Let's begin with the surface our antibody covers: a patch of helices and adjoining loops, where hydrophobic side chains lie among polar ones and exposed backbone. It belongs to a FixJ family two-component response regulator from Paraburkholderia.

Here is the target: MNKQSLASDLMSSRSPSQRQPRASVSGIVWIVDDDESSRLALESLVQSLGYSTETYSLPSDYLAARASHLRTENGVLLSDVRMPGMSGLELLDRLVALGAAPPTIFVSAFPSDALRAQVQSSTAITLLDKPVDAALLKRALGNVGI

And here is the starting antibody Fv: VH: QVQLQESGPGLVKPSETLSLTCTVSGFSVSGSSNHWVRQAPGKGLEWLGVILTSGSTNYNTPFTSRLTISVDTSKNQFSLKLSSVTAADTAVYYCARNNFGGFAHWGQGTLVTVSS VL: EIVLTQSPDFQSVTPKEKVTITCRASQSVYIRLHWYQQKPDQSPKLLIKHASTLMSGIPSRFSGSGSGTDFTLTINSLEAEDAATYYCQQSAAYPWTFGQGTKLEIK

Structure prediction before any mutation:
């Protein structure tokens, strides 16, 4: 477990994450989406709400980053559901199996009732329809507490 | 409306296999993570395991050698087999479906007694 | 395996009083912590998911708080129907686990 310094304007000698000089309530949002246009739109929206972002075009790259680094930053995974190779649901299941799954919000364009039911049976926080409503995203991120 | 219902024998002899079925409606078992939980009389809740939409399973550590969870999509059912039972396996067995990690839907539970 | 330790194991409480039940996780579960009420001979009932999200149909006197390792279920102004056993459960890592339970009785 990474012991982060207490959130404040001034931190002690601990080597801080890149977010320690920033406001302690602003967390990071990891964005996983294979579609470049959607990924950039989600990043812009998340940044407009005041959060730091890291983006990934491949869920396997995000999974590797979480598995190979002991990262305990307060953050949220914002992921598309349908992606080639590894779905967002498969990504989340594997993160849970590793004990490394952050709070997860899924996004999807035109989700079917079957997809909604499938996502509901996952350990995600919620599912948001694309295009993502800023107020709904702000509320979902606020409920997580980052 | 989501509903789950356990069925199976209420009495099982020691060393035999406990076998239960959960019949579901309001969702497809193949599109869901499907869980079993049990509760020994007067005791707390114990998670047994899950079968995921991928078909992969995760079992609680004490049960990894004895537990099998499987799906029958044609009947919209999932099942539990627990081999080599002892009196310690006497419990109410629940099937359950999570809502984003919390179990929002439970069967009514079925008591299984392990006794000679 | 993530161990969830509830406190207290048992509490006898006067109606209208505030009740607090805690759940401590042996390692961080983020907000993947859920609370249940179980009355005798009934299935558990999900009260709160994700530490603080109240489920539909649950009275507003129930609330939850916490993240990481320390979580609290609060019942403001206890009612007689709240006599039950309460459990926390984590979904952050396999195996999923429950706390040992807190039995709440009315004086």
């Amino acid at each position: 477990m990474n012991k982060q310094s207490l959130a404040s304007d001034l931190m002690s000698s601990r080597s801080p994450s890149q977010r320690q000089p920033r406001a302690s309530v602003s967390g990071i949002v990891w964005i996983v989406d294979d579609d470049e246009s959607s990924r950039l739109a989600l990043e812009s929206l998340v940044q407009s709400l005041g959060y730091s972002t890291e983006t990934y075009s491949l869920p396997s790259d995000y999974l590797a980053a979480r598995a190979s680094h002991l990262r305990t930053e307060n953050g949220v995974l914002l992921s598309d559901v349908r992606m080639p190779g590894m779905s967002g649901l498969e990504l989340l299941d594997r993160l849970v199996a590793l004990g490394a799954a952050p709070p997860t919000i899924f996004v999807s364009a035109f989700p079917s009732d079957a997809l909604r039911a499938q996502v509901q049976s996952s350990t995600a926080i919620t599912l948001l329809d694309k295009p993502v409503d800023a107020a709904l995203l702000k509320r979902a991120l606020g409920n997580v507490g980052i | 409306q989501v509903q789950l219902q356990e069925s199976g024998p209420g009495l099982v002899k020691p060393s035999e296999t406990l076998s239960l079925t959960c019949t579901v409606s309001g969702f497809s078992v193949s599109g869901s993570s499907n869980h079993w939980v049990r509760q020994a009389p007067g005791k707390g809740l114990e998670w047994l395991g899950v079968i995921l939409t991928s078909g992969s399973t995760n079992y609680n550590t004490p049960f990894t050698s004895r537990l099998t969870i499987s799906v029958d999509t044609s009947k919209n059912q999932f099942s539990l087999k627990l081999s080599s039972v002892t009196a310690a396996d006497t419990a109410v067995y629940y099937c359950a479906r999570n809502n984003f990690g919390g179990f929002a839907h439970w069967g009514q539970g079925t008591l299984v007694t392990v006794s000679s | 395996e993530i161990v969830l330790t509830q406190s207290p194991d048992f509490q006898s409480v006067t109606p209208k009083e505030k009740v607090t039940i805690t759940c401590r996780a042996s390692q961080s579960v983020y907000i993947r912590l859920h609370w249940y009420q179980q009355k005798p001979d009934q299935s558990p009932k999900l009260l709160i998911k994700h530490a603080s999200t109240l489920m539909s149909g649950i009275p507003s006197r129930f609330s939850g708080s916490g993240s990481g390792t320390d979580f609290t279920l609060t019942i403001n102004s206890l009612e007689a129907e709240d006599a039950a056993t309460y459990y926390c459960q984590q979904s952050a890592a396999y195996p999923w686990t429950f706390g040992q339970g807190t039995k709440l009785e009315i004086k």

HC and LC mark the antibody's heavy and light chains, each numbered sequentially; residues without a chain label are the target's. All structures and binding effects here are model predictions, and experiments might show something different. In each round we compare a variant with the parent, the best design so far.

## Round 1: HC 97 and 100

We start with HC p.Arg97Met + HC p.Phe100Leu, both in CDR-H3. The arginine hydrogen-bonds to the backbone of Ala117. The phenylalanine nestles among Val119, Gln120, Ala124, Ile125 and Thr126, its backbone bonding to those of Gln120 and Ser122.

The pair is predicted to be very harmful, and no reliable binding pose emerges. Losing the hydrogen bond, the ring or both could be responsible.

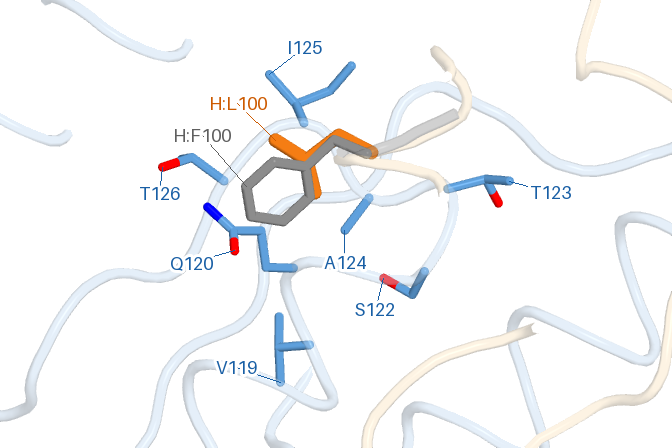
HC p.Phe100Leu laid onto the parent's pose near Val119, Gln120 and Ile125, with the old side chain gray, the new one orange and target residues blue. In every panel, a dashed line is a polar contact in that particular model; only those that persist from model to model count as bonds in the text.

## Round 2: HC 52

Next, HC p.Leu52Asn changes a CDR-H2 leucine that rests against Asp93.

This variant is inferior by the score. Asparagine still touches Asp93 and is similar in size, so the position probably prefers a nonpolar surface, even beside a charged residue.

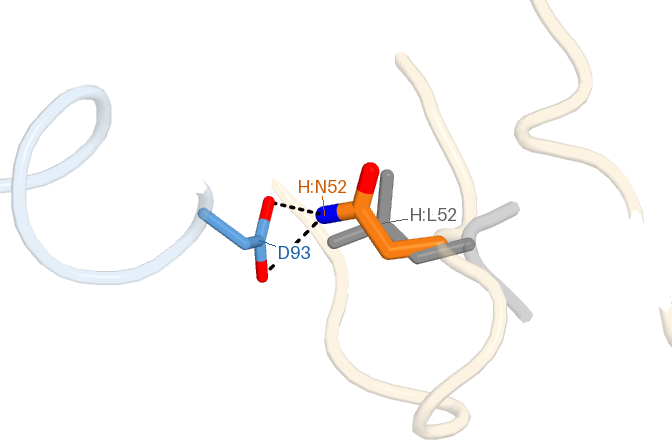
HC p.Leu52Asn beside Asp93.

## Round 3: HC 98

Back in CDR-H3, HC p.Asn98Ser shortens a residue that both leans on Ser121 and hydrogen-bonds to its backbone.

The modelled interface deteriorates sharply. Serine keeps the hydrogen bond but gives up the packing, which suggests that filling this space is what counts.

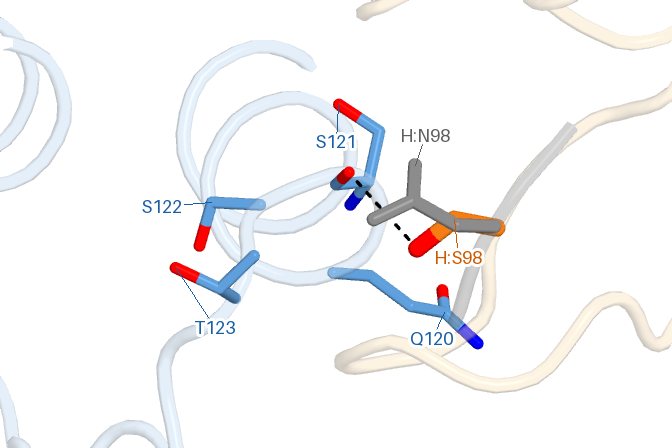
HC p.Asn98Ser with the target stretch from Gln120 to Thr123.

## Round 4: HC 31 and LC 96

Now consider HC p.Gly31Asp + LC p.Trp96Phe. The CDR-H1 glycine only grazes Ala117, Gln118 and Ser121, while the CDR-L3 tryptophan lies against Thr123.

The modelled interface improves, and this variant becomes the parent. The aspartate meets Ala114 and Gln118, hydrogen-bonding to the latter through both backbone and side chain, and the phenylalanine retains Thr123. Elsewhere, HC Ser32 and HC Ser33 gain hydrogen bonds to Ser121, and LC Tyr94 gains a backbone bond with Val96. A better grip on the helix around Gln118 is a plausible reason, though we cannot separate the two swaps.

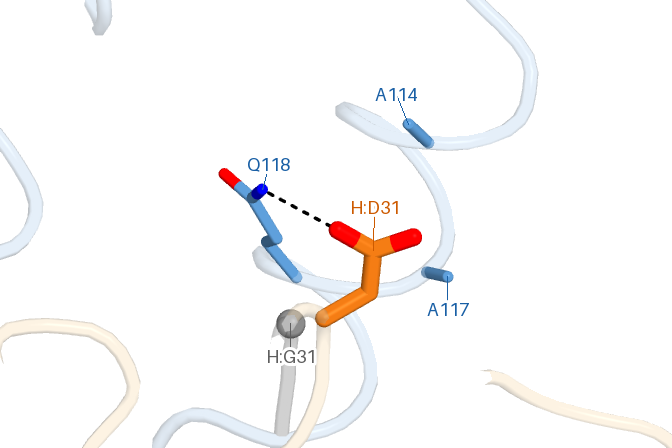
HC p.Gly31Asp with Ala114, Ala117 and Gln118.

## Round 5: HC 100 and LC 91

HC p.Phe100Tyr + LC p.Ser91Thr adds a hydroxyl to the ring lying between Val119 and Thr126, and a methyl to a CDR-L3 serine that brushes Val96 and Thr123.

By the score, the result is far inferior, and the antibody cannot be placed with confidence. Either addition might crowd the interface; this pair alone cannot tell us which.

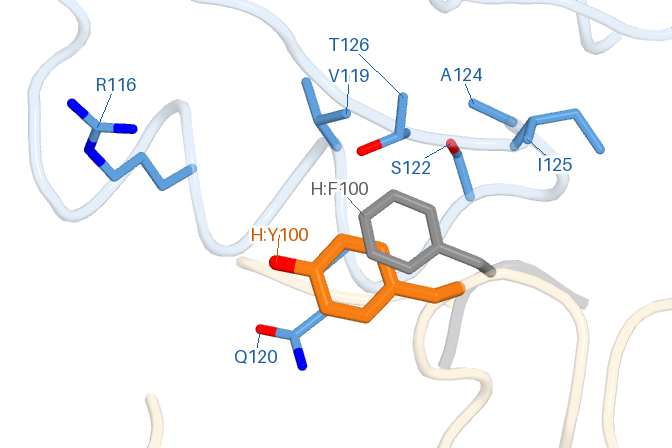
HC p.Phe100Tyr superimposed on the parent's pose, near Arg116, Val119, Gln120 and Thr126.

## Round 6: HC 31 and LC 50

Take HC p.Asp31Phe + LC p.His50Tyr. The aspartate touches Ala114 and hydrogen-bonds with Gln118, and the histidine, in CDR-L2, sits against Ile125.

Together the swaps are predicted to do great harm, leaving no dependable pose. Phenylalanine cannot make the aspartate's side-chain hydrogen bond, and tyrosine needs more room than histidine, so either could contribute.

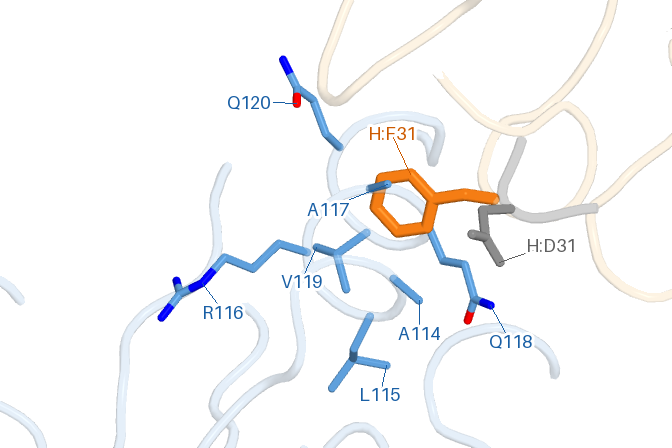
HC p.Asp31Phe laid onto the parent's pose, alongside Ala114 through Gln120.

## Round 7: HC 100

With HC p.Phe100Met alone, a flexible chain replaces the ring that contacts Val119, Gln120 and Ala124 through Thr126.

The modelled interface deteriorates severely, and the pose becomes uncertain. Methionine is hydrophobic too, so this site seems to need the flat, rigid shape of an aromatic ring.

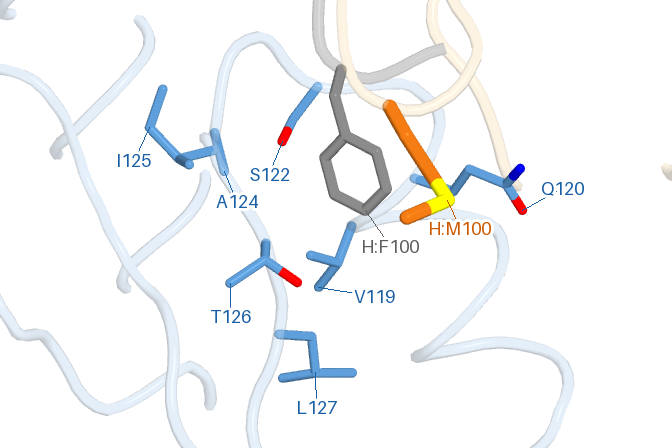
HC p.Phe100Met overlaid on the parent's pose, among Val119, Gln120 and Ala124 through Leu127.

## Round 8: LC 50

LC p.His50Trp puts a double ring where histidine meets Ile125.

This swap is predicted to be highly harmful, with no trustworthy pose to inspect. Space may be tight here, which would also fit the result with tyrosine in round 6.

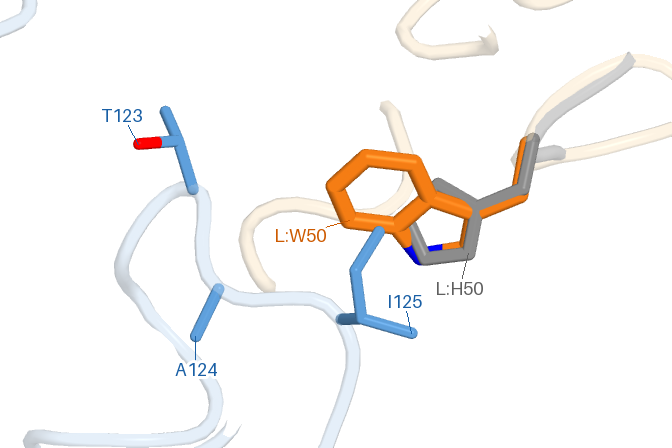
LC p.His50Trp placed on the parent's pose, next to Thr123, Ala124 and Ile125.

## Round 9: HC 52

HC p.Leu52Phe brings us back to the leucine against Asp93.

The variant is superior by the score and takes over as parent. The ring keeps the Asp93 contact. LC Tyr30 gains a hydrogen bond to Asn74 and LC Arg32 settles against Pro103, while HC Ser32 and HC Ser33 lose side-chain hydrogen bonds to Ser121. Recalling the asparagine, we can infer that a broad nonpolar face suits this spot, though those distant shifts may also matter.

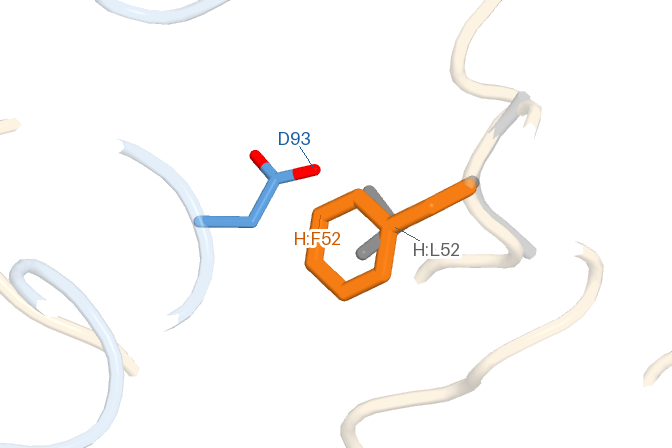
HC p.Leu52Phe beside Asp93.

## Round 10: HC 98

Now we have HC p.Asn98Leu. In this parent, the asparagine touches Ser121 without hydrogen-bonding to it.

The swap is predicted to be helpful, so we carry it forward. Leucine reaches both Ser121 and Ser122, and HC Thr53 regains contact with Gln118. As the serine variant suggested, packing appears to matter more here than polarity.

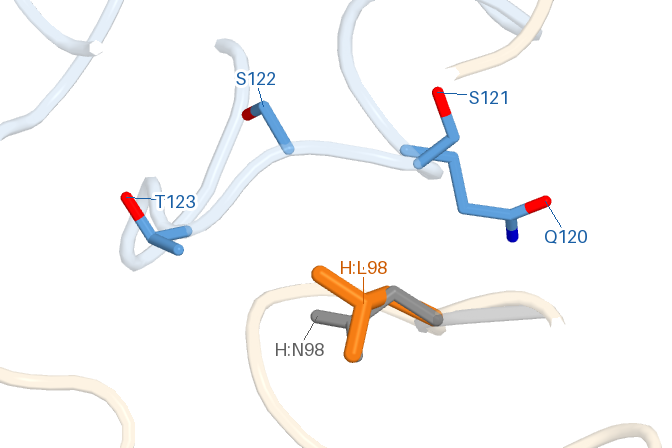
HC p.Asn98Leu with Gln120, Ser121, Ser122 and Thr123.

## Round 11: LC 32

In CDR-L1, LC p.Arg32Met removes an arginine that hydrogen-bonds to the backbones of Ala101 and Pro102 and rests on Pro103.

The change is predicted to be harmless but no advance, and the parent stays. Methionine merely skims Thr123 and Ile125, while LC Tyr30 picks up Pro102 and loses its bond to Asn74. The contacts don't readily explain why so much can go at so little cost.

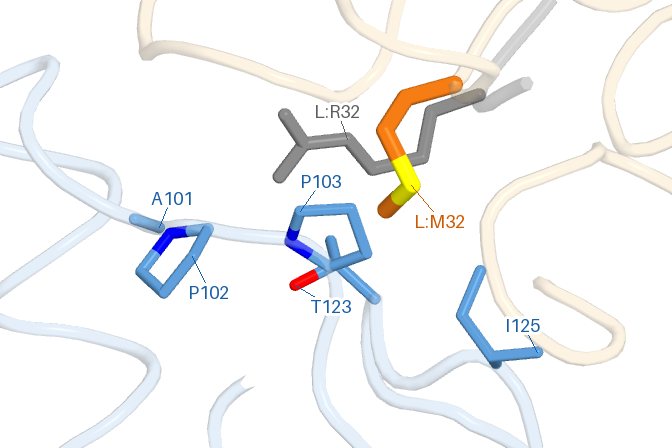
LC p.Arg32Met with Ala101 through Pro103, Thr123 and Ile125.

## Round 12: HC 32 and LC 31

HC p.Ser32Leu + LC p.Ile31Tyr enlarges a residue in each chain's first CDR. The serine hardly reaches Ser121, and the isoleucine lies against Ile125 and Val144.

The modelled interface deteriorates greatly. Leucine contacts Ala117 and Ser121, but neighboring HC Asp31 loses its Ala114 contact and both hydrogen bonds with Gln118. Tyrosine touches Val144 and bonds to its backbone, yet lets go of Ile125. The new contacts probably displace more valuable ones, although we can't apportion the blame.

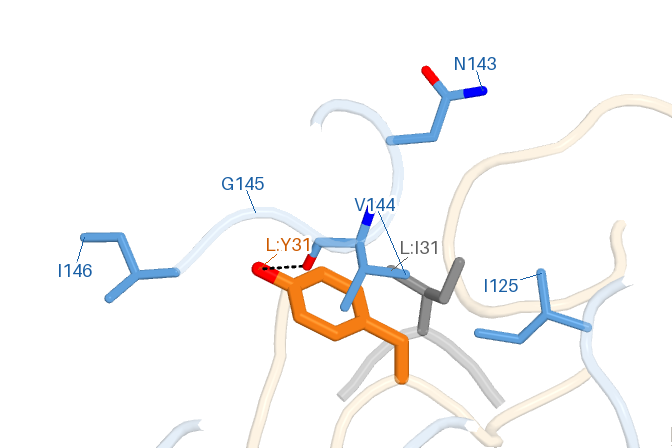
LC p.Ile31Tyr with Ile125 and Asn143 through Ile146.

## Round 13: LC 96

LC p.Phe96Thr trades the ring against Thr123 for a small polar side chain.

By the score it is about level, so we keep the parent. Threonine makes no lasting target contact, but LC Ser91 now meets Thr123 and LC Tyr30 bonds to the backbone of Glu73, which may compensate.

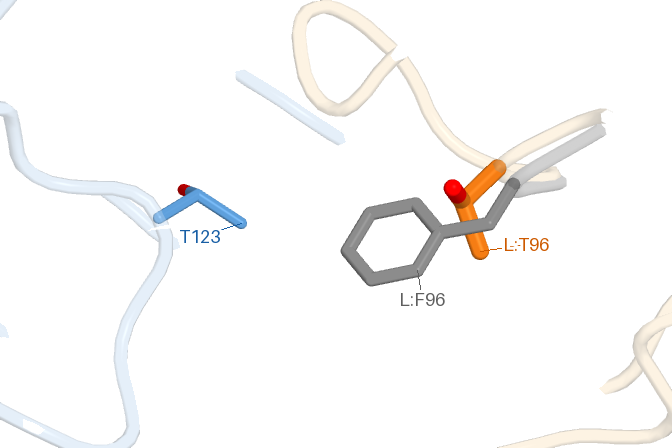
LC p.Phe96Thr near Thr123.

## Round 14: HC 100

Here HC p.Phe100Tyr comes by itself, at the ring surrounded by Val119, Gln120 and Ala124 through Thr126.

The modelled interface holds steady, and the parent is retained. Tyrosine preserves that packing and the backbone bond with Gln120, consistent with a need for an aromatic ring. This casts suspicion on LC p.Ser91Thr, or the combination, in round 5, although the parent was different then.

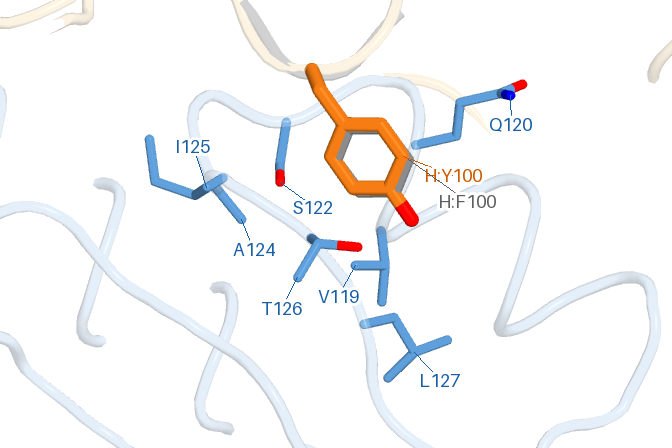
HC p.Phe100Tyr among Val119, Gln120 and Ala124 through Leu127.

## What this target wants

The best design is the one from round 10, carrying HC p.Gly31Asp + HC p.Leu52Phe + HC p.Asn98Leu + LC p.Trp96Phe. It is far superior to the start by the score, and its interface is predicted with confidence.

Here is its sequence: VH: QVQLQESGPGLVKPSETLSLTCTVSGFSVSDSSNHWVRQAPGKGLEWLGVIFTSGSTNYNTPFTSRLTISVDTSKNQFSLKLSSVTAADTAVYYCARLNFGGFAHWGQGTLVTVSS VL: EIVLTQSPDFQSVTPKEKVTITCRASQSVYIRLHWYQQKPDQSPKLLIKHASTLMSGIPSRFSGSGSGTDFTLTINSLEAEDAATYYCQQSAAYPFTFGQGTKLEIK

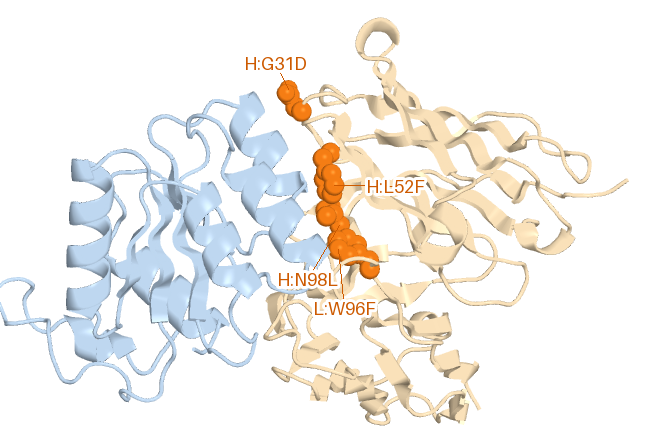
The whole final complex, with the target pale blue, the binder pale orange and side chains that differ from the start as orange spheres.

So what should we take away? The predictions favor a binder built around the target's stretch from Ala114 to Thr126. They call for phenylalanine or tyrosine at HC 100, and a space-filling leucine at HC 98 against Ser121 and Ser122. Phenylalanine is preferred at HC 52, against Asp93. Aspartate at HC 31, hydrogen-bonded to Gln118, looks useful, though it is never tested alone.

On the light chain, the predictions favor keeping LC His50 against Ile125 and, more tentatively, LC Ile31 across Ile125 and Val144 and a small serine at LC 91. LC 32 and LC 96 appear more forgiving. They argue against a nonaromatic residue at HC 100, a small polar one at HC 52 or HC 98, a bulkier ring at LC 50, and new contacts that come at the expense of the hold on Gln118.